Target, 2-amino-4-hydroxy-6-hydroxymethyldihydropteridine pyrophosphokinase from Prevotella: MATLKQNASEQPKTNHPKTQQRMNKVIVAIGSNYDSRPRIEAAKKSLQRLIHNAGFTPEKETAPIGVSLPCANYTNLLAYGYTDISIDSLREHLKDIEKACGDKREERRKGKVAMDLDILLYGSSHHHDADWQRDYIKEMIHSIHHFLQDVNNIKQQ
Starting binder, an antibody Fv made of a heavy and a light variable domain: VH: EVQLVESGGGLVQPGGSLRLSCAASGFTFSSHKMNWVRQAPGKGLEWVANINQILGIPYYVDSVRGRFTISRDNAKNSLYLQMNSLRAEDTAVYYCARTGISDGGEIIRAFDYWGQGTLVTVSS VL: DIQMTQSPSTLSASVGDRVTITCRASQSVDDDLAWYQQKPRKAPKLLIYKASSLHSGVPSRFSGSGSGTEFTLTISSLQPDDFATYYCQQYDDAVWTFGGGTKVEIK

Folding the sequences together gives this model.
């Protein structure tokens, strides 16, 4: 079941730009293993303001893998949509969202990840290649394969 | 020619309030994270606050959190600092500073342009 | 908090001298380090960012080096316009702090 949540979004109703230099497809992985419900809600609101026509996959819980410290399960999802800012600018905004959600370096050392936002796709470039190999990522990517099929349409606009 | 012009400084008693403004010109204001940096008389520089250009997310040094509010109006190319519950240790020149972008469009994150500053004096 | 320690606090030099100013971070800041020049009653000006990248319009006699916890600013041949106070600044995501400054004075 793929839900088209894009239409229910409170996104601005402007059409995305028709020129290819203005819009890039993006996929952002969202993860949290500490008090995740309110933090994911806050991150989704910020991402809806940052990413044009933002959509979100259903959440998935995963066990922590290969960690030496005790930590809770992760709640994961993907945000997908379009952006007209550079990848470096996007990374800076994502860092700001992480901090606003309470993410702290010292808590990460204790295995508490309040908010983790990673770019998986920007335009045609894949990022965090190891993450693309994880089963839960593959499942979430499969659920939005229709979004990936439209890459050429955005570039030609 | 990038220009940043601060205003709104002055003399105020402890516990008082001031609102600083920074008028920006010569660049696309809405593309830059903006900052306030202060310098007490005869002392070094201290970063005070910044504000995200799209999301409006602010961040503060601990000593001003809860007392100062940074804001921006991208339509007016303006940055603001509302300072409440002022203390003697807030006495400083306050600079408006822009987070930089390199010639290649990379975010520098250092402060590439500064205003001339506006003096805030908190004294009985 | 990442503390930035500059040395020396004051440096006397003559025109033409090679000047080296050091900055030490209490923990690694990778190459997220900037250098600023400030003259009396004026705002700071950016000289160097990313530890070694020269900001546009800065004379080539200025250079920066280092990474991690140890950084230097070098002026290869001091000019009259270079008598000023110099600050380093780390800009790691979590905490932004300046060094205490180095005043370069006429000998």
């Amino acid at each position: 079941m793929a839900t088209l949540k894009q239409n229910a979004s409170e996104q601005p109703k402007t059409n995305h730009p028709k020129t290819q230099q203005r819009m890039n497809k993006v996929i952002v992985a969202i993860g949290s293993n500490y008090d995740s419900r309110p933090r994911i809600e806050a991150a989704k609101k910020s991402l809806q303001r940052l990413i044009h026509n933002a959509g979100f996959t259903p959440e998935k819980e995963t066990a922590p893998i290969g960690v030496s410290l005790p930590c809770a399960n992760y709640t994961n999802l993907l945000a997908y949509g379009y952006t007209d800012i550079s990848i470096d600018s996007l990374r800076e905004h994502l860092k700001d969202i992480e901090k606003a959600c309470g993410d702290k370096r010292e808590e990460r050392r204790k295995g508490k990840v309040a908010m983790d936002l990673d770019i998986l796709l920007y335009g045609s470039s894949h990022h965090h290649d190891a993450d693309w190999q994880r089963d839960y990522i593959k499942e979430m990517i499969h659920s939005i394969h229709h979004f990936l099929q439209d890459v050429n349409n955005i570039k030609q606009q | 020619e990038v220009q940043l012009v601060e205003s709104g400084g002055g003399l105020v008693q402890p516990g008082g309030s001031l609102r600083l403004s920074c008028a920006a010109s010569g660049f696309t204001f809405s593309s830059h994270k903006m900052n306030w940096v202060r310098q007490a008389p005869g002392k070094g520089l201290e970063w005070v606050a910044n504000i995200n250009q799209i999301l409006g997310i602010p961040y503060y040094v601990d000593s001003v959190r809860g007392r100062f509010t940074i804001s921006r109006d991208n339509a007016k190319n303006s940055l603001y600092l509302q300072m409440n519950s002022l203390r003697a240790e807030d006495t400083a020149v306050y600079y408006c500073a822009r987070t930089g972008i390199s010639d290649g469009g990379e975010i520098i994150r250092a402060f590439d342009y500064w205003g001339q500053g506006t003096l805030v004096t908190v004294s009985s | 908090d990442i503390q930035m320690t500059q040395s020396p606090s004051t440096l006397s030099a003559s025109v033409g001298d090679r000047v080296t100013i050091t900055c030490r971070a209490s923990q690694s800041v990778d190459d997220d380090l900037a250098w600023y020049q400030q003259k009396p009653r004026k705002a700071p000006k950016l000289l160097i960012y990313k530890a070694s990248s020269l900001h546009s319009g800065v004379p080539s006699r200025f250079s920066g080096s280092g990474s991690g916890t140890e950084f230097t600013l070098t002026i290869s041949s001091l000019q009259p316009d270079d008598f000023a106070t110099y600050y380093c600044q780390q800009y790691d995501d979590a905490v932004w702090t300046f060094g205490g400054g180095t005043k370069v004075e006429i000998k």

The target is an enzyme of folate biosynthesis. Residues with the prefix H: or L: belong to the binder's heavy or light chain, and those without a prefix belong to the target; numbers simply count along each chain. Both the structures and the verdicts on binding described here were computed, and none was measured in a laboratory.

The modelled site is mostly helical and mixes two kinds of surface. One is acidic, with D88, E92 and D96; the other is greasier, with L50, I85, I97 and A100. H93 lies among them, and R49, K95 and R105 add positive charge. In the starting model the heavy chain does most of the work. H:K33, in its first binding loop, pairs with D96. The second loop supplies H:N52, H:Q53, H:I54, H:L55 and H:I57, and the third supplies H:I107 and H:R109, which both reach E92. H:E106 sits uncomfortably near the like-charged D88. From the light chain, L:D92 forms a salt bridge with R105. Each round below tested one or two mutations on the best design so far, called the parent.

Round 1 tested H:I57H, in the second heavy-chain loop. The parent's isoleucine lay against D96, I97 and A100. The mutation was computed to be strongly unfavorable, and the parent stayed. The model could not settle on a placement for the histidine, so its contacts are unknown. A likely reason is that a polar ring is a poor substitute for a greasy side chain beside I97 and A100.

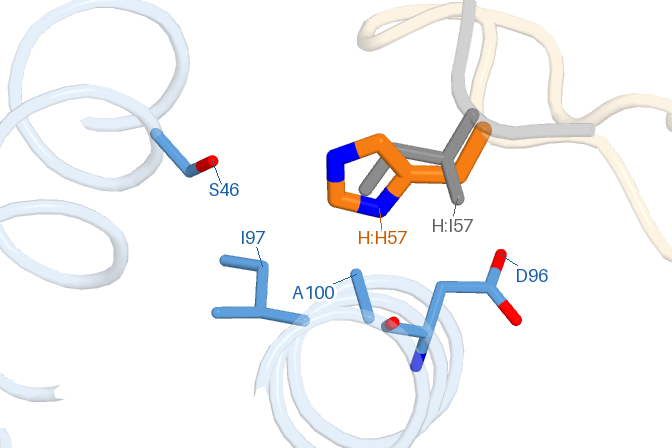
H:I57H laid onto the parent's pose, with the old side chain gray, the new one orange and the target's S46, D96, I97 and A100 blue. Throughout, dashed lines are the polar contacts of just the one model drawn; the description keeps to bonds found in a majority of the models.

Round 2 combined H:N52S with H:I107M. H:N52 hydrogen-bonded to H93 and D96, while H:I107, in the third loop, packed against D88 and E92. Predicted affinity fell, and the pair was dropped. The serine made only slight contact with D96, and the methionine kept D88 but lost E92. Elsewhere H:L55 gained L50, and the side chain of H:Y59 gained a hydrogen bond to the backbone of D96, but these did not make up the difference. The shorter serine's lost hydrogen bonds may have contributed, though the two mutations were not separated.

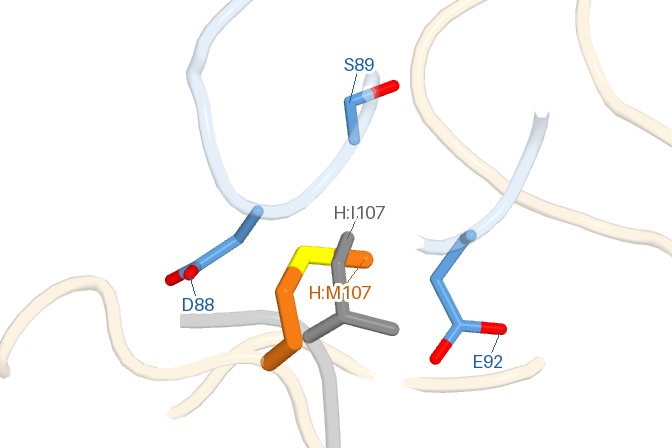
H:I107M beside the target's D88, S89 and E92.

Round 3 returned to position 57 with H:I57V, a smaller change at the residue that touched D96, I97 and A100. The modelled interaction got weaker, and isoleucine was kept. Valine only grazed D96 and A100, and its contact with I97 was gone. It is still greasy but one carbon shorter, so lost reach is the probable cause.

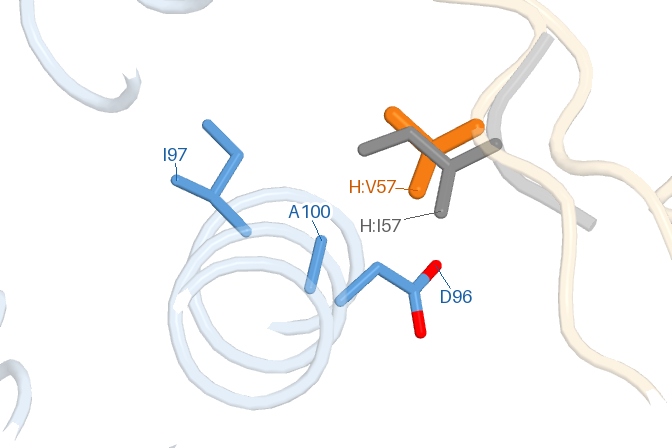
H:I57V beside the target's D96, I97 and A100.

Round 4 tried H:L55I. The leucine packed on S46 and I97, and its backbone hydrogen-bonded to R49. Predicted affinity was essentially unchanged, so the parent was retained. The isoleucine kept all of those contacts and also touched L50 and H93. The two side chains are equal in size and similarly greasy, which probably explains the even result.

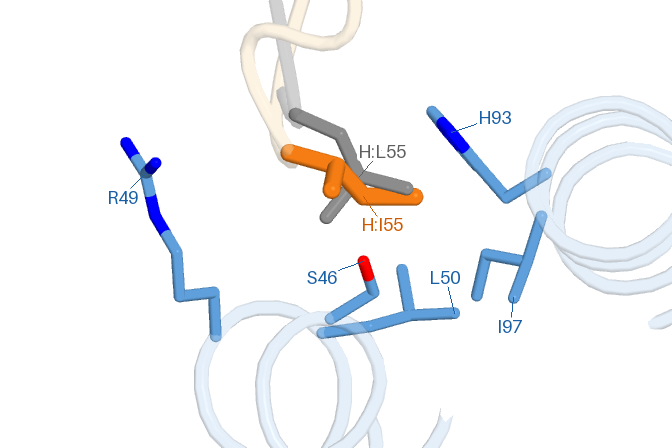
H:L55I beside the target's S46, R49, L50, H93 and I97.

Round 5 paired H:I54F with L:D93Y. H:I54 packed on L50, I85 and H93; L:D93, in the third light-chain loop, had no steady contact with the target. Together the mutations were computed to be highly unfavorable, and neither was carried forward. Neither new side chain could be placed with confidence. The parent's contacts do not explain so large a loss, nor show which mutation caused it.

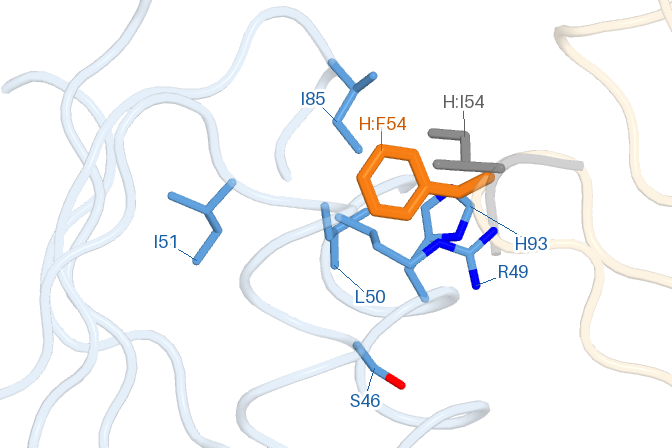
H:I54F laid onto the parent's pose, among the target's S46, R49, L50, I51, I85 and H93.

Round 6 joined H:K33Q to H:N52D. The lysine formed a salt bridge with D96, and the asparagine hydrogen-bonded to D96 and H93. The modelled interaction became much weaker, and the parent stood. No reliable placement emerged for either residue. Charge offers a plausible reason: the pair removes a positive charge and adds a negative one beside an acidic residue. How much each mutation contributed remains unknown.

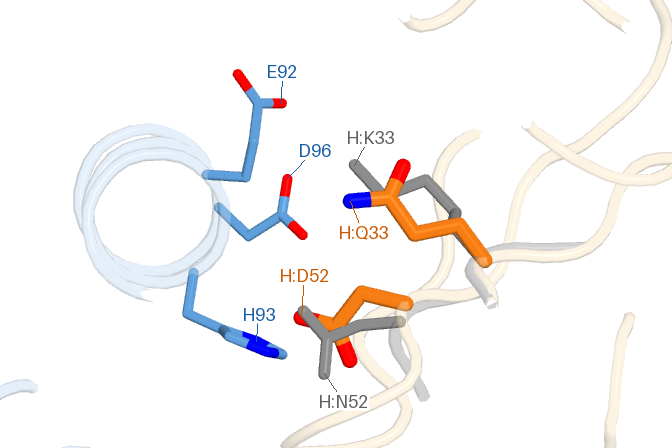
H:K33Q and H:N52D laid onto the parent's pose, near the target's E92, H93 and D96.

Round 7 placed a long, charged side chain at position 55 with H:L55R. The parent's leucine packed on S46 and I97 and held R49 through its backbone. Predicted affinity fell steeply, so leucine remained. The arginine had no dependable modelled position. It brings a positive charge close to the target's own R49, which may well be the problem.

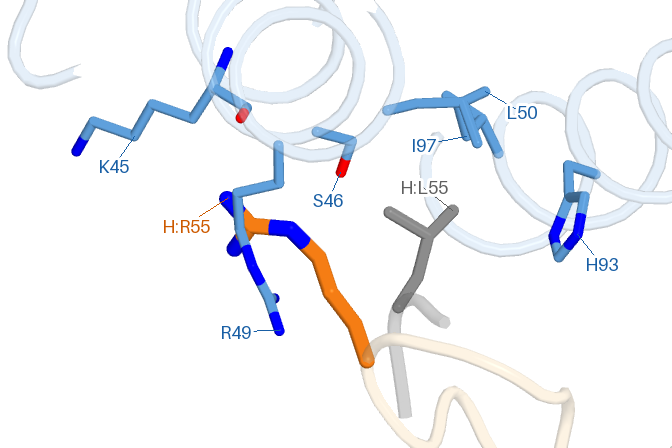
H:L55R laid onto the parent's pose, near the target's K45, S46, R49, L50, H93 and I97.

Round 8 tested H:K33Y, again at the lysine paired with D96. It was computed to be very unfavorable, and the lysine stayed in place. The model gave no trustworthy contacts for the tyrosine. Tyrosine is large and can hydrogen-bond, but it has no positive charge to offer D96, and that is the likeliest reason.

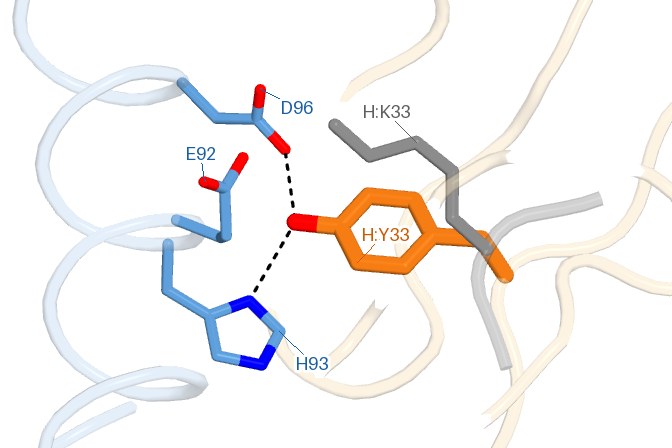
H:K33Y near the target's E92, H93 and D96.

Round 9 tested H:K33R at the same position, where the lysine's one listed partner was D96. Predicted affinity rose, and the mutation was carried forward into a new parent. The arginine formed salt bridges with both E92 and D96. Around it, H:L55 gained contact with L50, and H:Y59 both packed on D96 and hydrogen-bonded to it. Keeping the positive charge while reaching a second acidic partner is a reasonable explanation.

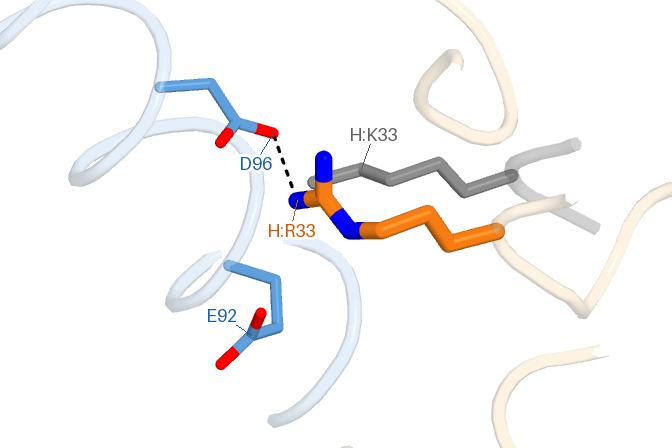
H:K33R beside the target's E92 and D96.

Round 10 repeated H:L55I on this new parent. Here the leucine packed on R49, L50, H93 and I97, with its backbone hydrogen-bonded to R49. This time the swap was computed to be sharply unfavorable, and it was rejected. The whole pose shifted, leaving the isoleucine in contact with I97 alone. H:N52 gained a hydrogen bond to H93 and H:Y59 one to the backbone of D96, while the backbone of H:I54 lost its bond to H93. The lost contacts fit the weaker prediction, but why so mild a swap should move the pose is unclear.

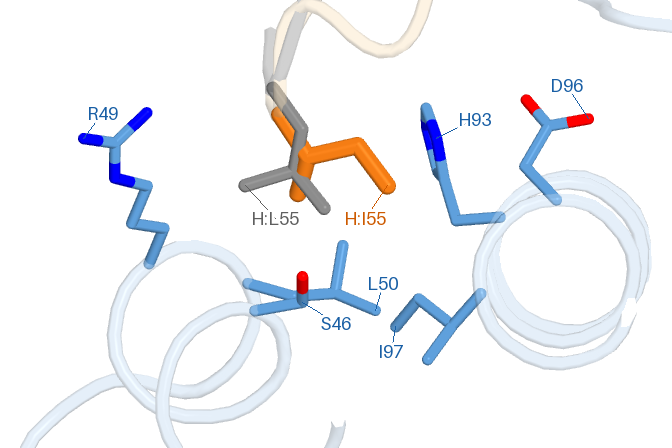
H:L55I in its own pose with the old binder laid onto it, near the target's S46, R49, L50, H93, D96 and I97.

Round 11 tested H:Q53S. The glutamine, in the second heavy-chain loop, packed on H93. The modelled interaction got stronger, and the serine joined the parent. Yet the smaller side chain made only faint contact with H93, so the visible contacts do not explain the gain.

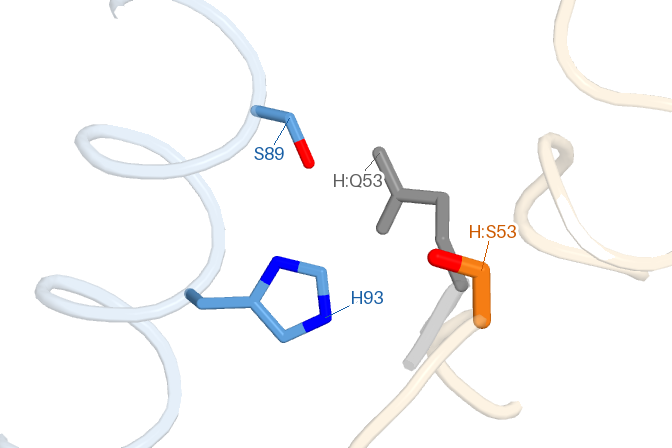
H:Q53S beside the target's S89 and H93.

Round 12 brought H:L55I back on the updated parent, whose leucine again packed on R49, L50, H93 and I97 and kept its backbone bond to R49. Predicted affinity held level, and the leucine was retained. The isoleucine reproduced every one of those contacts, which suits two greasy side chains of equal size. The sharp loss in round 10 therefore went with the shifted pose, not with isoleucine in every setting.

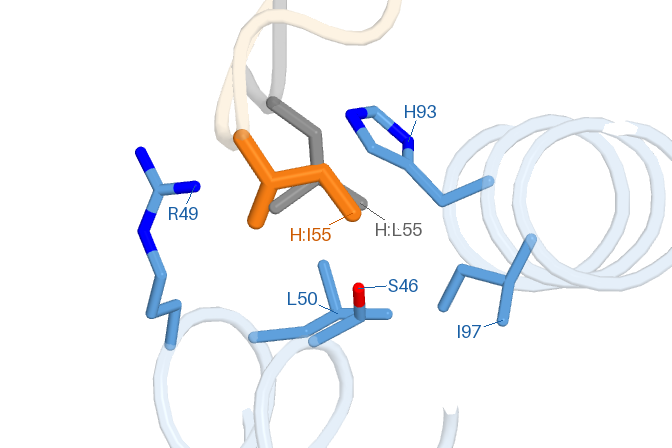
H:L55I beside the target's S46, R49, L50, H93 and I97.

Round 13 combined H:S53D with H:I54V. The serine barely met H93; the isoleucine packed on L50, I85 and H93, and its backbone hydrogen-bonded to R49 and H93. Predicted affinity fell, and both mutations were set aside. The aspartate did gain a hydrogen bond to H93, but the valine lost I85 and both backbone bonds, and H:N52 no longer packed on H93. Valine's smaller size may account for the lost I85 contact, though the pair does not show which mutation did the harm.

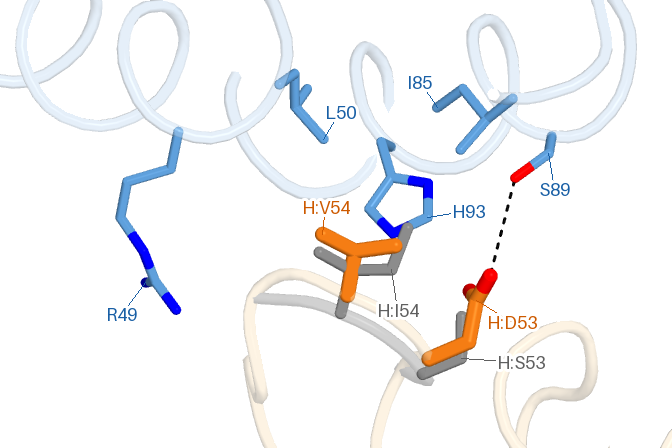
H:S53D and H:I54V beside the target's R49, L50, I85, S89 and H93.

Round 14 paired H:I54R with L:V95I. The isoleucine had the contacts just described, and L:V95, in the third light-chain loop, had no steady contact with the target. The pair was computed to be favorable, and both mutations were carried forward. The arginine formed a salt bridge with D84, still packed on I85 and H93, and kept its backbone bond to H93, while giving up L50 and the bond to R49. L:I95 still made no steady contact, and H:I57 lost A100. The new pairing of opposite charges is a likely source of the gain, but L:V95I was never tested alone.

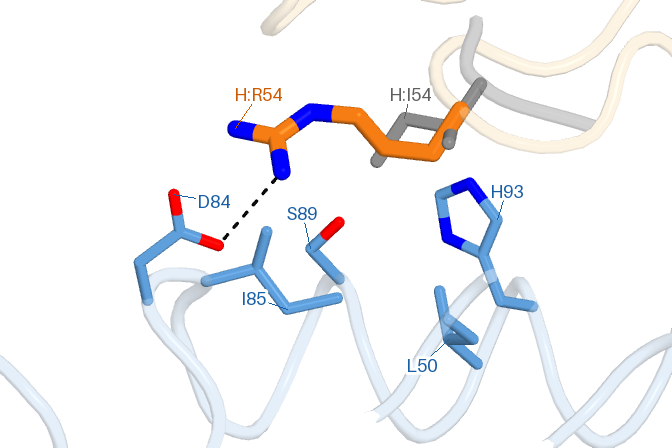
H:I54R beside the target's L50, D84, I85, S89 and H93.

The design from round 14 is the overall best, with four mutations from the start: H:K33R, H:Q53S, H:I54R and L:V95I. Its predicted affinity is far above that of the starting binder, and its interface is modelled with confidence. H:S53 now hydrogen-bonds to H93, and on the light chain L:D93 forms a salt bridge with K99, against which L:A94 also packs.

Best design, heavy and light chains: VH: EVQLVESGGGLVQPGGSLRLSCAASGFTFSSHRMNWVRQAPGKGLEWVANINSRLGIPYYVDSVRGRFTISRDNAKNSLYLQMNSLRAEDTAVYYCARTGISDGGEIIRAFDYWGQGTLVTVSS VL: DIQMTQSPSTLSASVGDRVTITCRASQSVDDDLAWYQQKPRKAPKLLIYKASSLHSGVPSRFSGSGSGTEFTLTISSLQPDDFATYYCQQYDDAIWTFGGGTKVEIK

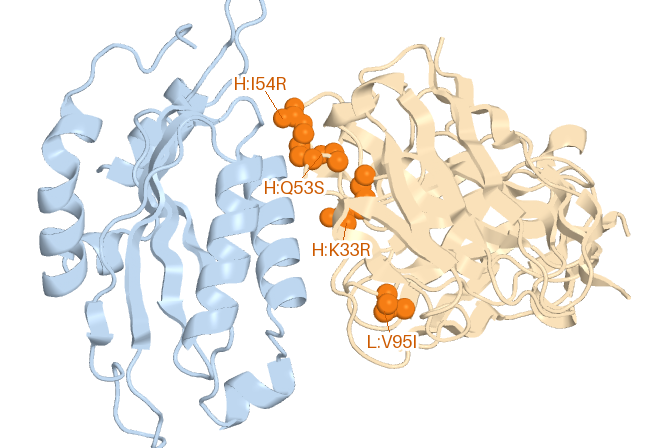
The whole final complex, with the target pale blue, the binder pale orange and the side chains that differ from the start shown as orange spheres.

The predictions favor a binder that answers this target's acidic patch with positive charge and its greasy patches with well-fitted aliphatic side chains. Position H:33 wants a positive charge facing D96, and arginine, which also reaches E92, is preferred to lysine; tyrosine did badly there, as did glutamine when paired with H:N52D. Position H:57 wants isoleucine against D96 and I97, since both valine and histidine lowered the prediction. Position H:55 wants a greasy side chain near L50 and I97. Leucine is the safer choice, because isoleucine matched it twice but failed once, and arginine is best avoided.

At H:53, small serine is favored over glutamine, for reasons the contacts leave open. At H:54, arginine looks promising for its reach to D84, though its gain came alongside L:V95I; phenylalanine and valine fared poorly, but each had a partner mutation. The same caution applies to H:N52 and H:I107, whose replacements were tested only in pairs: keeping asparagine near D96 and isoleucine against D88 and E92 is the better-supported choice. H:Y59 at D96 and K99, H:R109 at E92 and L:D93 at K99 complete the modelled interface, but H:Y59 and H:R109 were never varied, and L:D93 was changed only alongside H:I54F, before its contact with K99 appeared. Above all, the predictions warn against removing positive charge at H:33 or adding it at H:55, beside R49.